Reading a helical minibinder against an HEPN domain, one swap at a time

The target is the Apea-like HEPN domain-containing protein from Kordiimonas lacus, and the sequence shown may be one domain of it.
Target sequence: MDTVPHIEELENSEYFFRLFCRFEFAIKKSGVLLIDPDRALRRAEIDWVEFSRNLPEQFFGQVAEMGVCPTILSEPPKRQVVDQNRKLIWQDVQRPQNTQMLFECLRNIRNNLFHGGKSGDPTNKPRNETLIAEGIRLIEFTLDVQDELRLHFNGGD
The binder is a 68-residue minibinder, and this is the first parent sequence: SQREKLRRFARSREQVFDERIARGDLSGARTTARSLRSIAVAAGEEGAEYRDLIESLFRRVDEAEAAQ

Here is the predicted structure of the unmutated complex.
């Protein structure tokens, strides 16, 4: 793991973080939430399967066709996992084939950037900035085409 | 073709933009313009022909916001 003397600056990462946070807020307000039928309460978590299913059937095809996020589609972000010996490992991820897999990739970008996954190695900066730009485009496209979500995103109060 | 698909997309987004402006949804209108711009830029040369359209959309939403 490369040791970085100071915090690496990635183009648009702060905007992506705020955008992602507001995006998740909107999804939660739309009621797309996991529930546990055996418990009165559980930690609030987005039901990403249901979210993906609620998007138009043509959504994934449009994303691919319009070049919204070609790097995510062809070279998706890896996923950081841990083995039984508590060793961090970067796991390859299958190219997304549907909306659900696409949003798994989007979450991996967020997790890798903001949950301690990235070392700050300068040789990774161009790829990381590409993934950030594509993540922003994917969220913007989703908000543009899904009126109910966008209303929560904008209304908020 | 990719050019034809982009043309249809841009036309659809312009219609949605107009509807949002008419309804006073200026934040939504800006979202539409931003999404179209991002996709057009990513399309390279084929997207460049939409630069003037996109600039006019941002100008229109700016004017609408100033009129509030």
């Amino acid at each position: 793991m490369d040791t970085v003397p100071h915090i690496e600056e990635l183009e648009n990462s702060e905007y992506f973080f705020r955008l992602f946070c507001r995006f998740e807020f909107a999804i939660k307000k739309s009621g797309v939430l996991l529930i546990d039928p055996d418990r009165a309460l559980r930690r609030a978590e987005i039901d990403w399967v249901e979210f993906s299913r609620n998007l138009p059937e043509q959504f994934f095809g449009q994303v691919a066709e319009m070049g919204v996020c070609p790097t995510i589609l062809s070279e998706p972000p890896k996923r950081q996992v841990v083995d039984q010996n508590r060793k961090l490992i970067w796991q390859d991820v299958q190219r997304p084939q549907n909306t659900q897999m696409l949003f798994e990739c989007l979450r991996n970008i967020r997790n890798n950037l903001f949950h301690g996954g990235k070392s700050g190695d300068p040789t990774n900066k161009p790829r990381n900035e590409t993934l950030i730009a594509e993540g922003i485009r994917l969220i913007e496209f989703t908000l543009d085409v899904q009126d109910e979500l966008r209303l929560h995103f904008n209304g908020g109060d | 073709s990719q050019r034809e698909k982009l043309r249809r997309f841009a036309r659809s987004r312009e219609q949605v933009f107009d509807e949002r402006i008419a309804r006073g949804d200026l934040s939504g209108a800006r979202t539409t313009a931003r999404s179209l711009r991002s996709i057009a830029v990513a399309a390279g040369e084929e997207g460049a022909e939409y630069r003037d359209l996109i600039e006019s959309l941002f100008r229109r939403v700016d004017e609408a916001e100033a009129a509030q």

The complexes here are all predicted by computer and judged by how the modelled interface looks; nothing has been measured, so whether any of these designs binds is unknown.

The site on the target is mostly helical. It has an acidic stretch (E140, D144, D147), a basic residue among those acids (R150), a greasy patch (M66, V68, F141), and E65, R137 and N154 around them. The binder meets it with two helices. On helix 1, K5 lies against E65, F9 packs on M66 and F141, and R13 and R20 form salt bridges with D144, R20 also reaching D147. In the loop, D25 pairs with R150. On helix 2, S27 meets N154, T31 and T32 sit over D144, R34 and S38 approach E140, I39 covers V68, and A42 rests on R137. At each step one swap is made in the parent sequence, which changes only when a swap is predicted to improve it.

The opening step is T32->H. In the parent sequence, T32 sits on helix 2, where it packs against the target's D144 and hydrogen-bonds to it. The swap is predicted to bind far worse, and the parent sequence stays. The model no longer settles on a trustworthy placement of the binder, so there are no new contacts to read. Histidine is much bulkier than threonine, and lack of room is a likely reason.

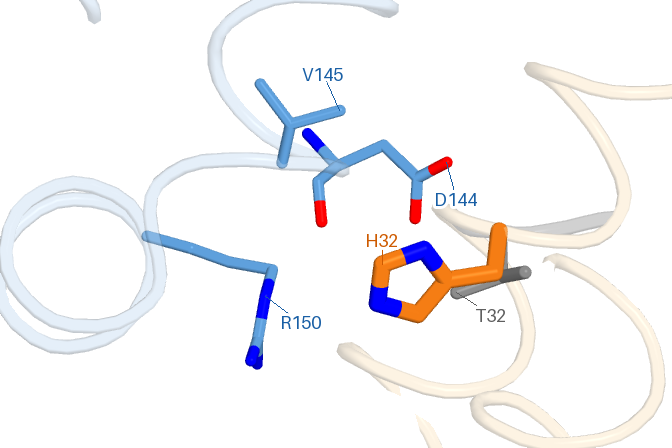
The swap T32->H is laid onto the earlier design's pose, with the old side chain gray, the new one orange, and the target's D144, V145 and R150 blue. In every panel, a dashed line is a polar contact in that particular model; the text counts only contacts that most of the models share.

Next comes S27->D, at the start of helix 2, where the serine packs on the target's N154 and hydrogen-bonds to it. Predicted affinity rises, and D27 enters the parent sequence. The aspartate still packs on N154, but the hydrogen bond is gone. The contacts therefore don't explain the gain.

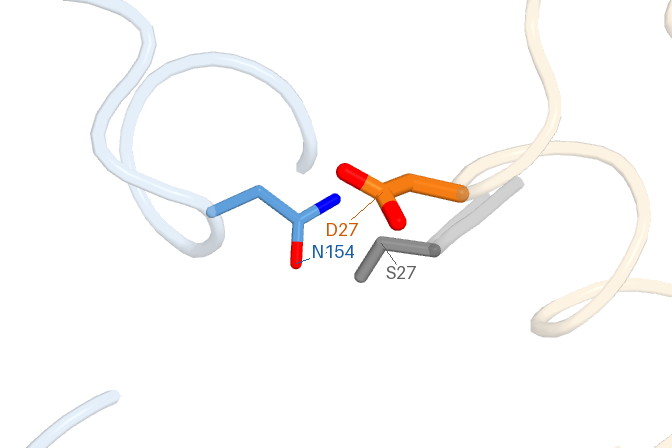
The swap S27->D is shown beside the target's N154.

A42->E changes a small residue on helix 2 that packs on the target's R137. The swap is expected to hurt badly, so A42 stays. No reliable pose comes back. On charge alone, a glutamate facing an arginine looks attractive, so the likelier problem is its size in a spot that holds only a methyl group.

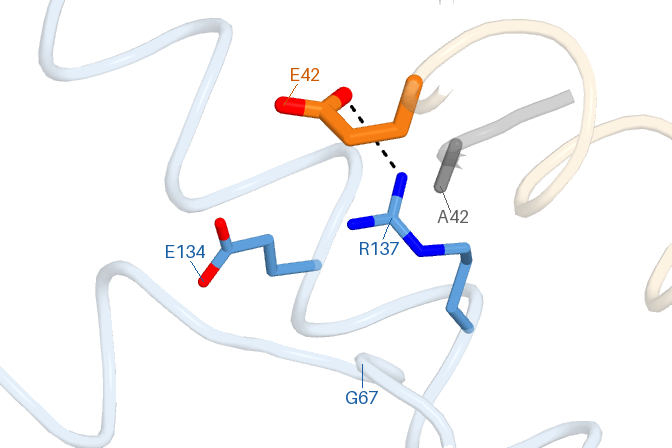
The swap A42->E is shown with the target's G67, E134 and R137.

T32->Q returns to the threonine that packs on and hydrogen-bonds to the target's D144. Predicted affinity falls steeply, the model again finds no dependable placement, and T32 is kept. Glutamine can hydrogen-bond too, so that ability alone does not seem to be enough; its extra length may be the trouble.

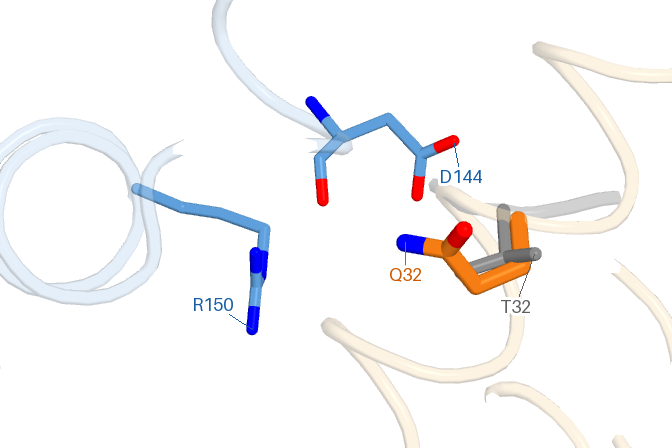
The swap T32->Q is laid onto the earlier design's pose, near the target's D144 and R150.

In G28->E, the old residue is a glycine on helix 2 that only grazes the target's R150. The variant is predicted to bind far worse and is dropped, with its pose left unresolved. Here too the new charge is opposite to that of the nearby arginine, yet it brings no rescue. A plausible reading is that a full side chain does not fit where there was none.

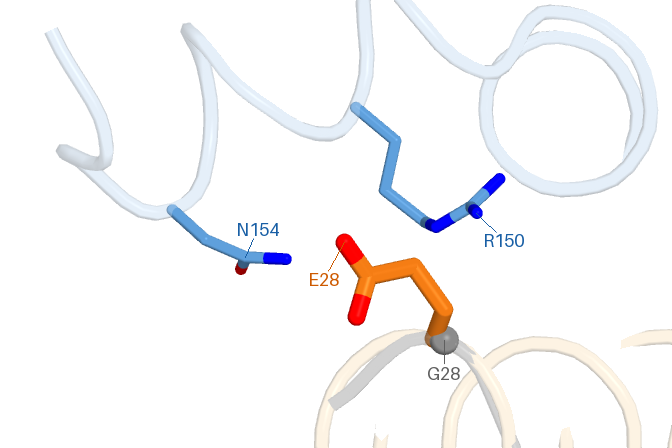
The swap G28->E is laid onto the earlier design's pose, with the target's R150 and N154 drawn.

R13->L replaces a helix 1 arginine that packs on the target's D144 and forms a salt bridge with it. The swap is expected to hurt a great deal, and R13 remains. The predicted complex loses its definition. Leucine has no charge to offer an aspartate, which probably accounts for much of the loss.

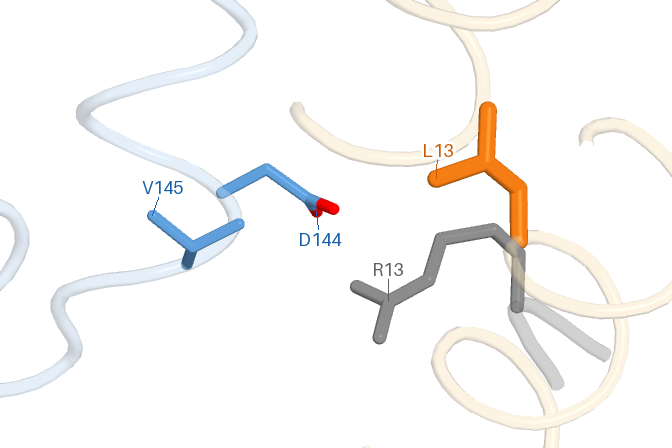
The swap R13->L is shown with the target's D144 and V145.

T32->V tests the same threonine over D144 with a side chain of nearly the same size but no hydroxyl. It is predicted to bind far worse, with no pose to trust, and the parent sequence is unchanged. Since size hardly differs, the loss of hydrogen bonding to D144 is the likely cause.

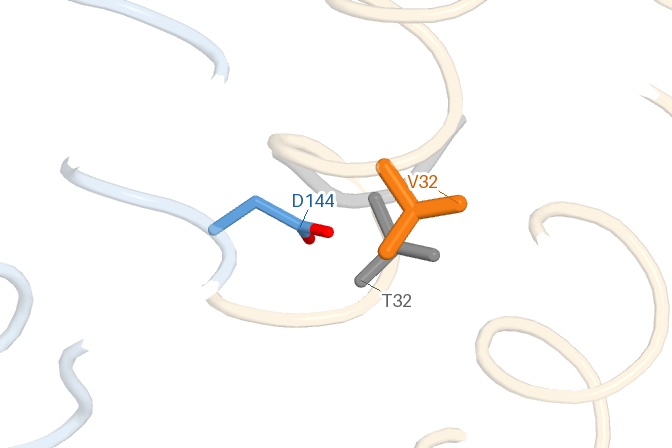
The swap T32->V is shown beside the target's D144.

I39->V trims one carbon from a helix 2 residue that packs on the target's V68. Predicted affinity falls, though not drastically, and I39 stays. The valine makes only light contact with M66 and R137. Elsewhere, the binder's R8 picks up a salt bridge with E65, which does not make up the difference. The shorter side chain probably fills the greasy patch less well.

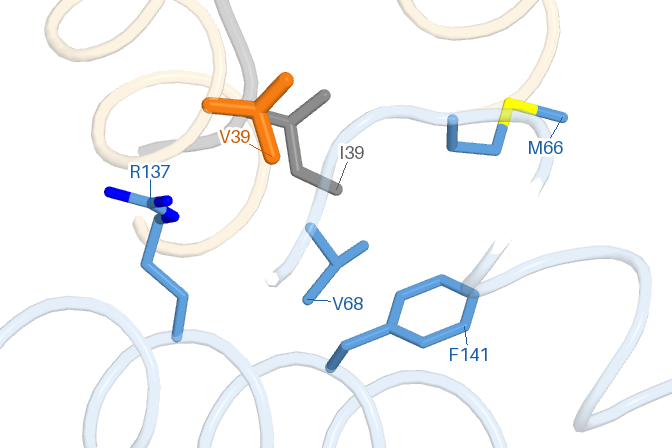
The swap I39->V is shown with the target's M66, V68, R137 and F141.

F9->G removes the whole side chain of a helix 1 phenylalanine that packs on the target's M66 and F141. The variant is predicted to bind far worse, and F9 is kept. The binder no longer has a clear modelled position. Losing a large hydrophobic group from a hydrophobic patch is the natural suspect.

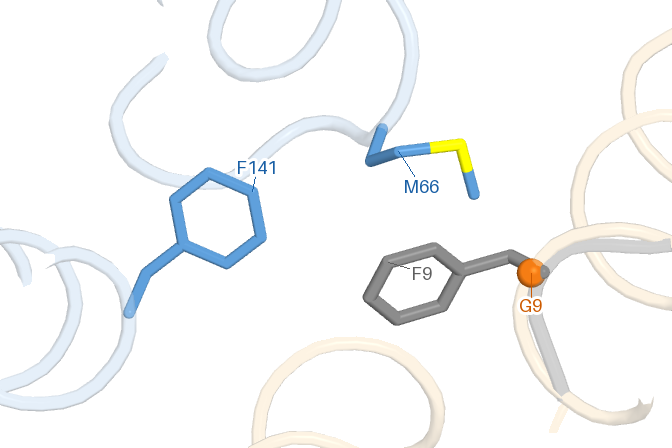
The swap F9->G is laid onto the earlier design's pose, with the target's M66 and F141 drawn.

T31->A shortens a helix 2 residue that packs on the target's L143, D144 and R150. This one is predicted to bind better, so A31 joins D27 in the parent sequence. The alanine touches the same three residues more lightly, while the binder's S35 gains a hydrogen bond to D144. That new bond may help offset the lost packing, but the link is uncertain.

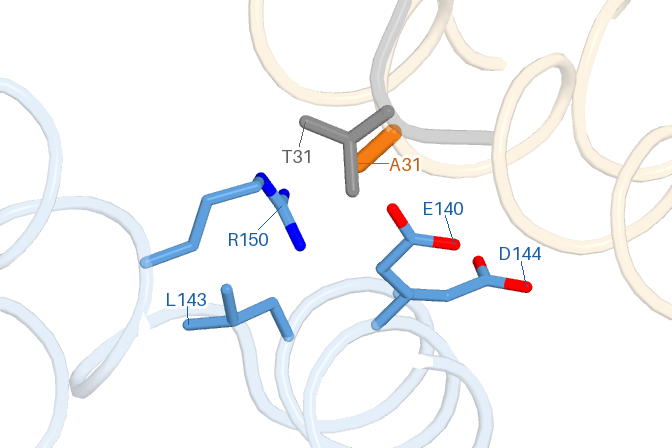
The swap T31->A is shown with the target's E140, L143, D144 and R150.

D27->E keeps the negative charge at the start of helix 2 but lengthens the side chain; the aspartate packs on the target's N154. The swap is expected to hurt, and D27 stays. The glutamate only skims N154 and R150. With the charge unchanged, the added length is the likely reason.

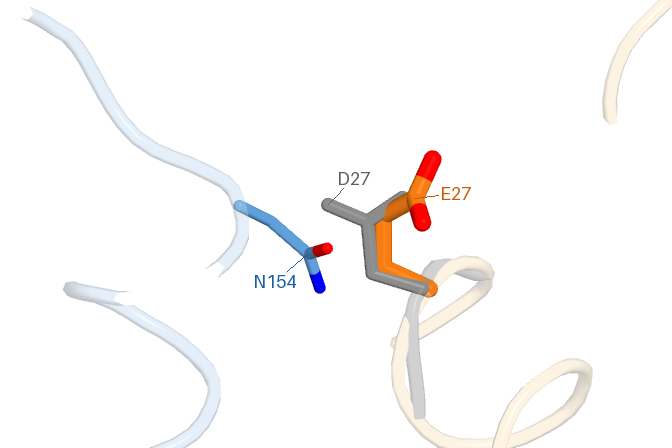
The swap D27->E is shown beside the target's N154.

R20->Y concerns the helix 1 arginine that forms salt bridges with the target's D144 and D147 and hydrogen-bonds to the backbone of D144, although it also lies near the like-charged R150. Predicted affinity drops sharply, the modelled pose is lost, and R20 remains. Tyrosine is large and polar but neutral, so it cannot replace the charge pairing with two aspartates.

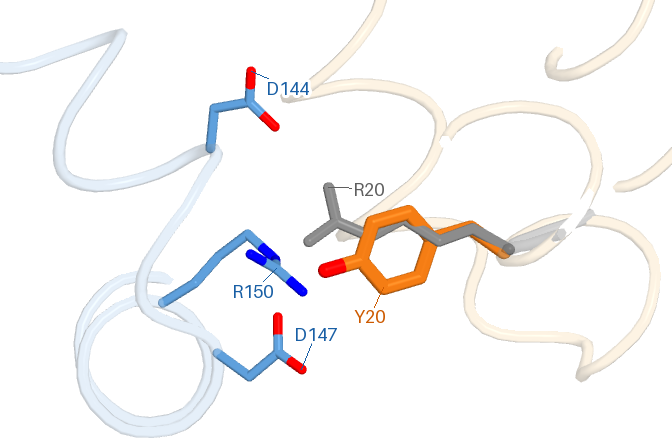
The swap R20->Y is laid onto the earlier design's pose, near the target's D144, D147 and R150.

R34->Y changes a helix 2 arginine that, in the current parent sequence, makes only faint contact with the target's E140. The variant is predicted to bind worse and is set aside. The tyrosine's contact with E140 is just as faint, so contacts alone say little. Losing a positive charge near an acid is one possible cause.

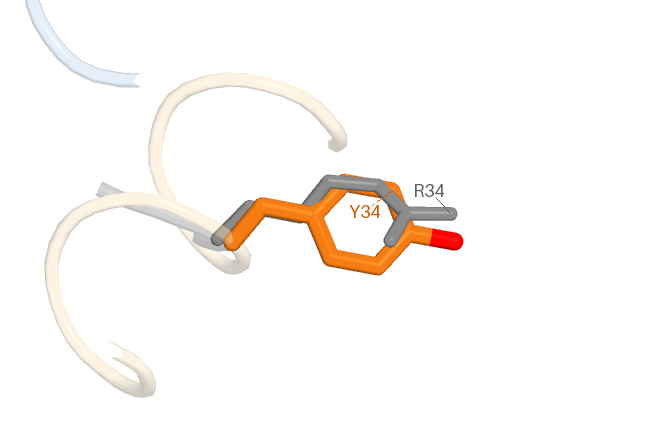
The swap R34->Y is shown, with no target residue close enough to be drawn.

K5->G strips the side chain from a helix 1 lysine that packs on the target's E65. Predicted affinity falls, and K5 is retained. The glycine loses E65 and just brushes M66. It offers neither the reach nor the positive charge that suits a glutamate.

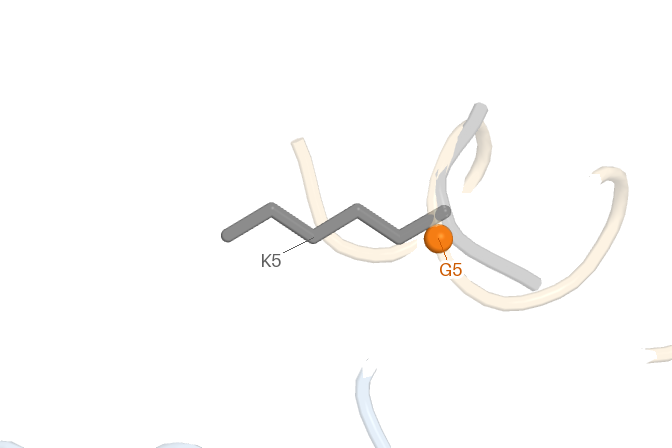
The swap K5->G is shown with the old binder laid onto the new pose, and no target residue is close enough to be drawn.

I39->V is tried again, now in a parent sequence that carries A31; the isoleucine still packs on the target's V68. Once more the valine is predicted to bind worse, and I39 holds its place. V39 makes only glancing contact with M66, V68 and R137. The same explanation, too little hydrophobic bulk, fits both tests.

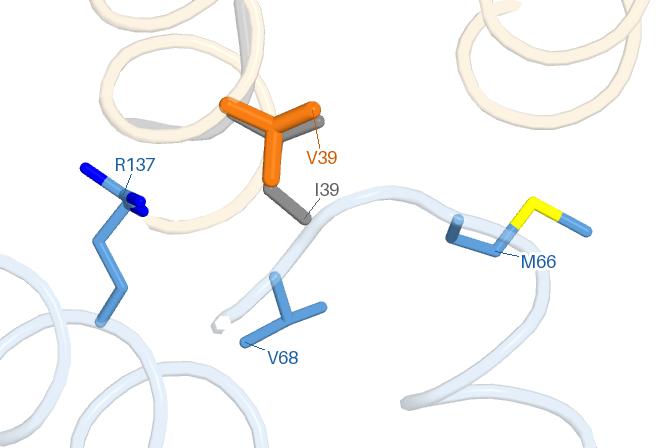
The swap I39->V, made in the later parent sequence, is shown with the target's M66, V68 and R137.

F9->L keeps a hydrophobic side chain where the phenylalanine packs on the target's M66 and F141. The swap is expected to hurt badly, and F9 stays. Leucine still packs on M66 but loses F141, and the binder's S35 loses its hydrogen bond to D144. Leucine is smaller and not aromatic, which may be why it cannot cover both residues.

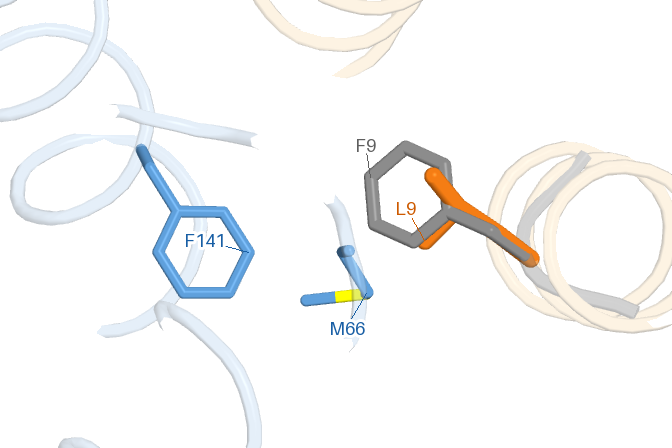
The swap F9->L is shown with the target's M66 and F141.

S12->E is at a helix 1 position with no steady contact to the target. It is predicted to bind better, and E12 enters the parent sequence. The glutamate makes no steady contact either, so the interface offers no explanation for the gain.

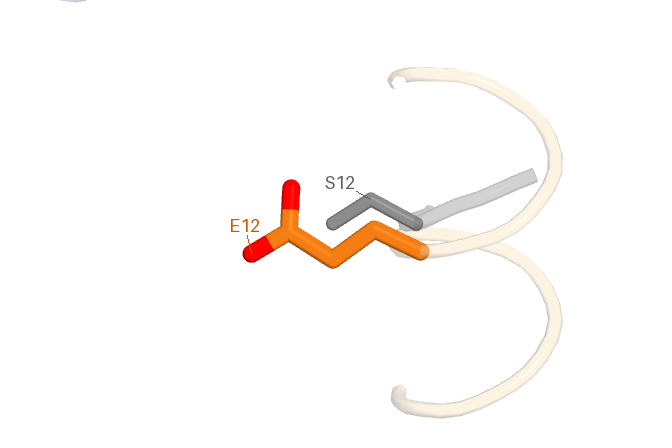
The swap S12->E is shown, with no target residue close enough to be drawn.

A31->T puts threonine back at position 31, where the alanine lightly touches the target's L143, D144 and R150. Predicted affinity rises, and T31 returns to the parent sequence. The threonine packs on all three residues. The binder's K5 also gains a salt bridge with E65, and T32 packs on D144, while R23 now sits near the like-charged R150 and D25 no longer sits near D147. Fuller packing is a fair explanation, but alanine was favored here earlier, before E12 was present, so the preference may depend on the rest of the sequence.

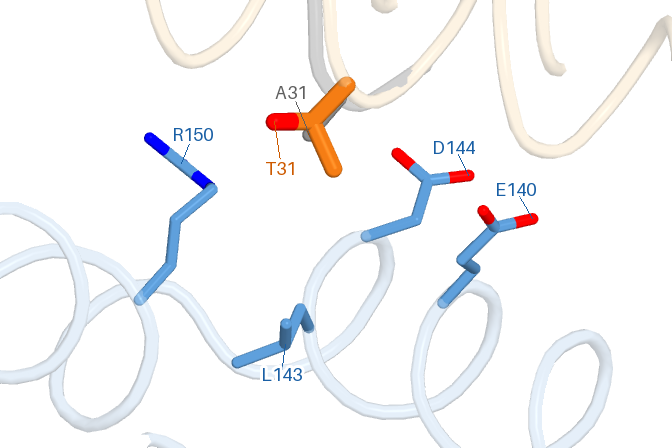
The swap A31->T is shown with the target's E140, L143, D144 and R150.

The best design overall is this parent sequence, which differs from the starting one by S12->E/S27->D and is predicted to bind far better than it.
Final sequence: SQREKLRRFAREREQVFDERIARGDLDGARTTARSLRSIAVAAGEEGAEYRDLIESLFRRVDEAEAAQ

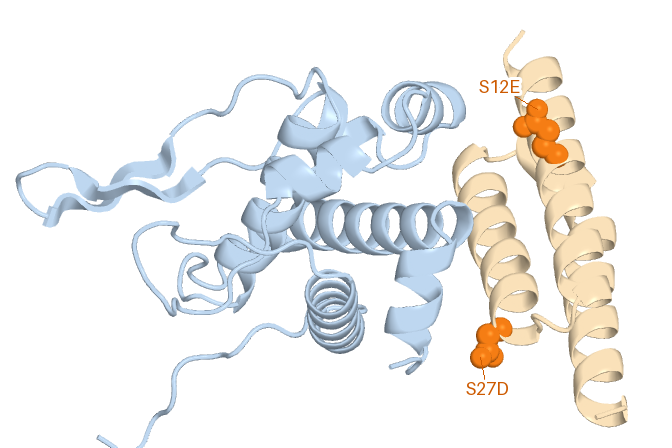
The whole final complex is shown with the target pale blue, the binder pale orange, and the side chains that differ from the start as orange spheres.

What does this target want from a binder, as far as the predictions go? Above all, they favor positive charge facing its acids. R13 and R20 on helix 1 answer D144 and D147, and neither leucine at 13 nor tyrosine at 20 is tolerated. K5 beside E65 follows the same pattern with a smaller penalty when lost, and R34 near E140 may do so too, though its contacts are weak evidence.

The greasy patch wants bulk. Position 9 needs a phenylalanine to cover both M66 and F141, since leucine and glycine both fail badly. Position 39 prefers isoleucine to valine in both tests.

Over D144, position 32 is the most exacting: threonine beats histidine, glutamine and valine, which suggests a side chain that is both compact and able to hydrogen-bond. Its neighbor at 31 is more forgiving, accepting threonine or alanine. Positions 28 and 42 are best left as glycine and alanine, because glutamate is strongly disfavored at both even with an arginine of the target nearby. Opposite charge does not help if the side chain has no room.

At position 27, aspartate is preferred to both serine and glutamate, though the contacts explain only the second comparison. The gain from glutamate at 12 has no visible cause at the interface, so it is better taken as a result for this design than as a rule. The pairing of D25 with R150, and the contacts of S35 and S38, look useful in the model, but no swap tests them directly.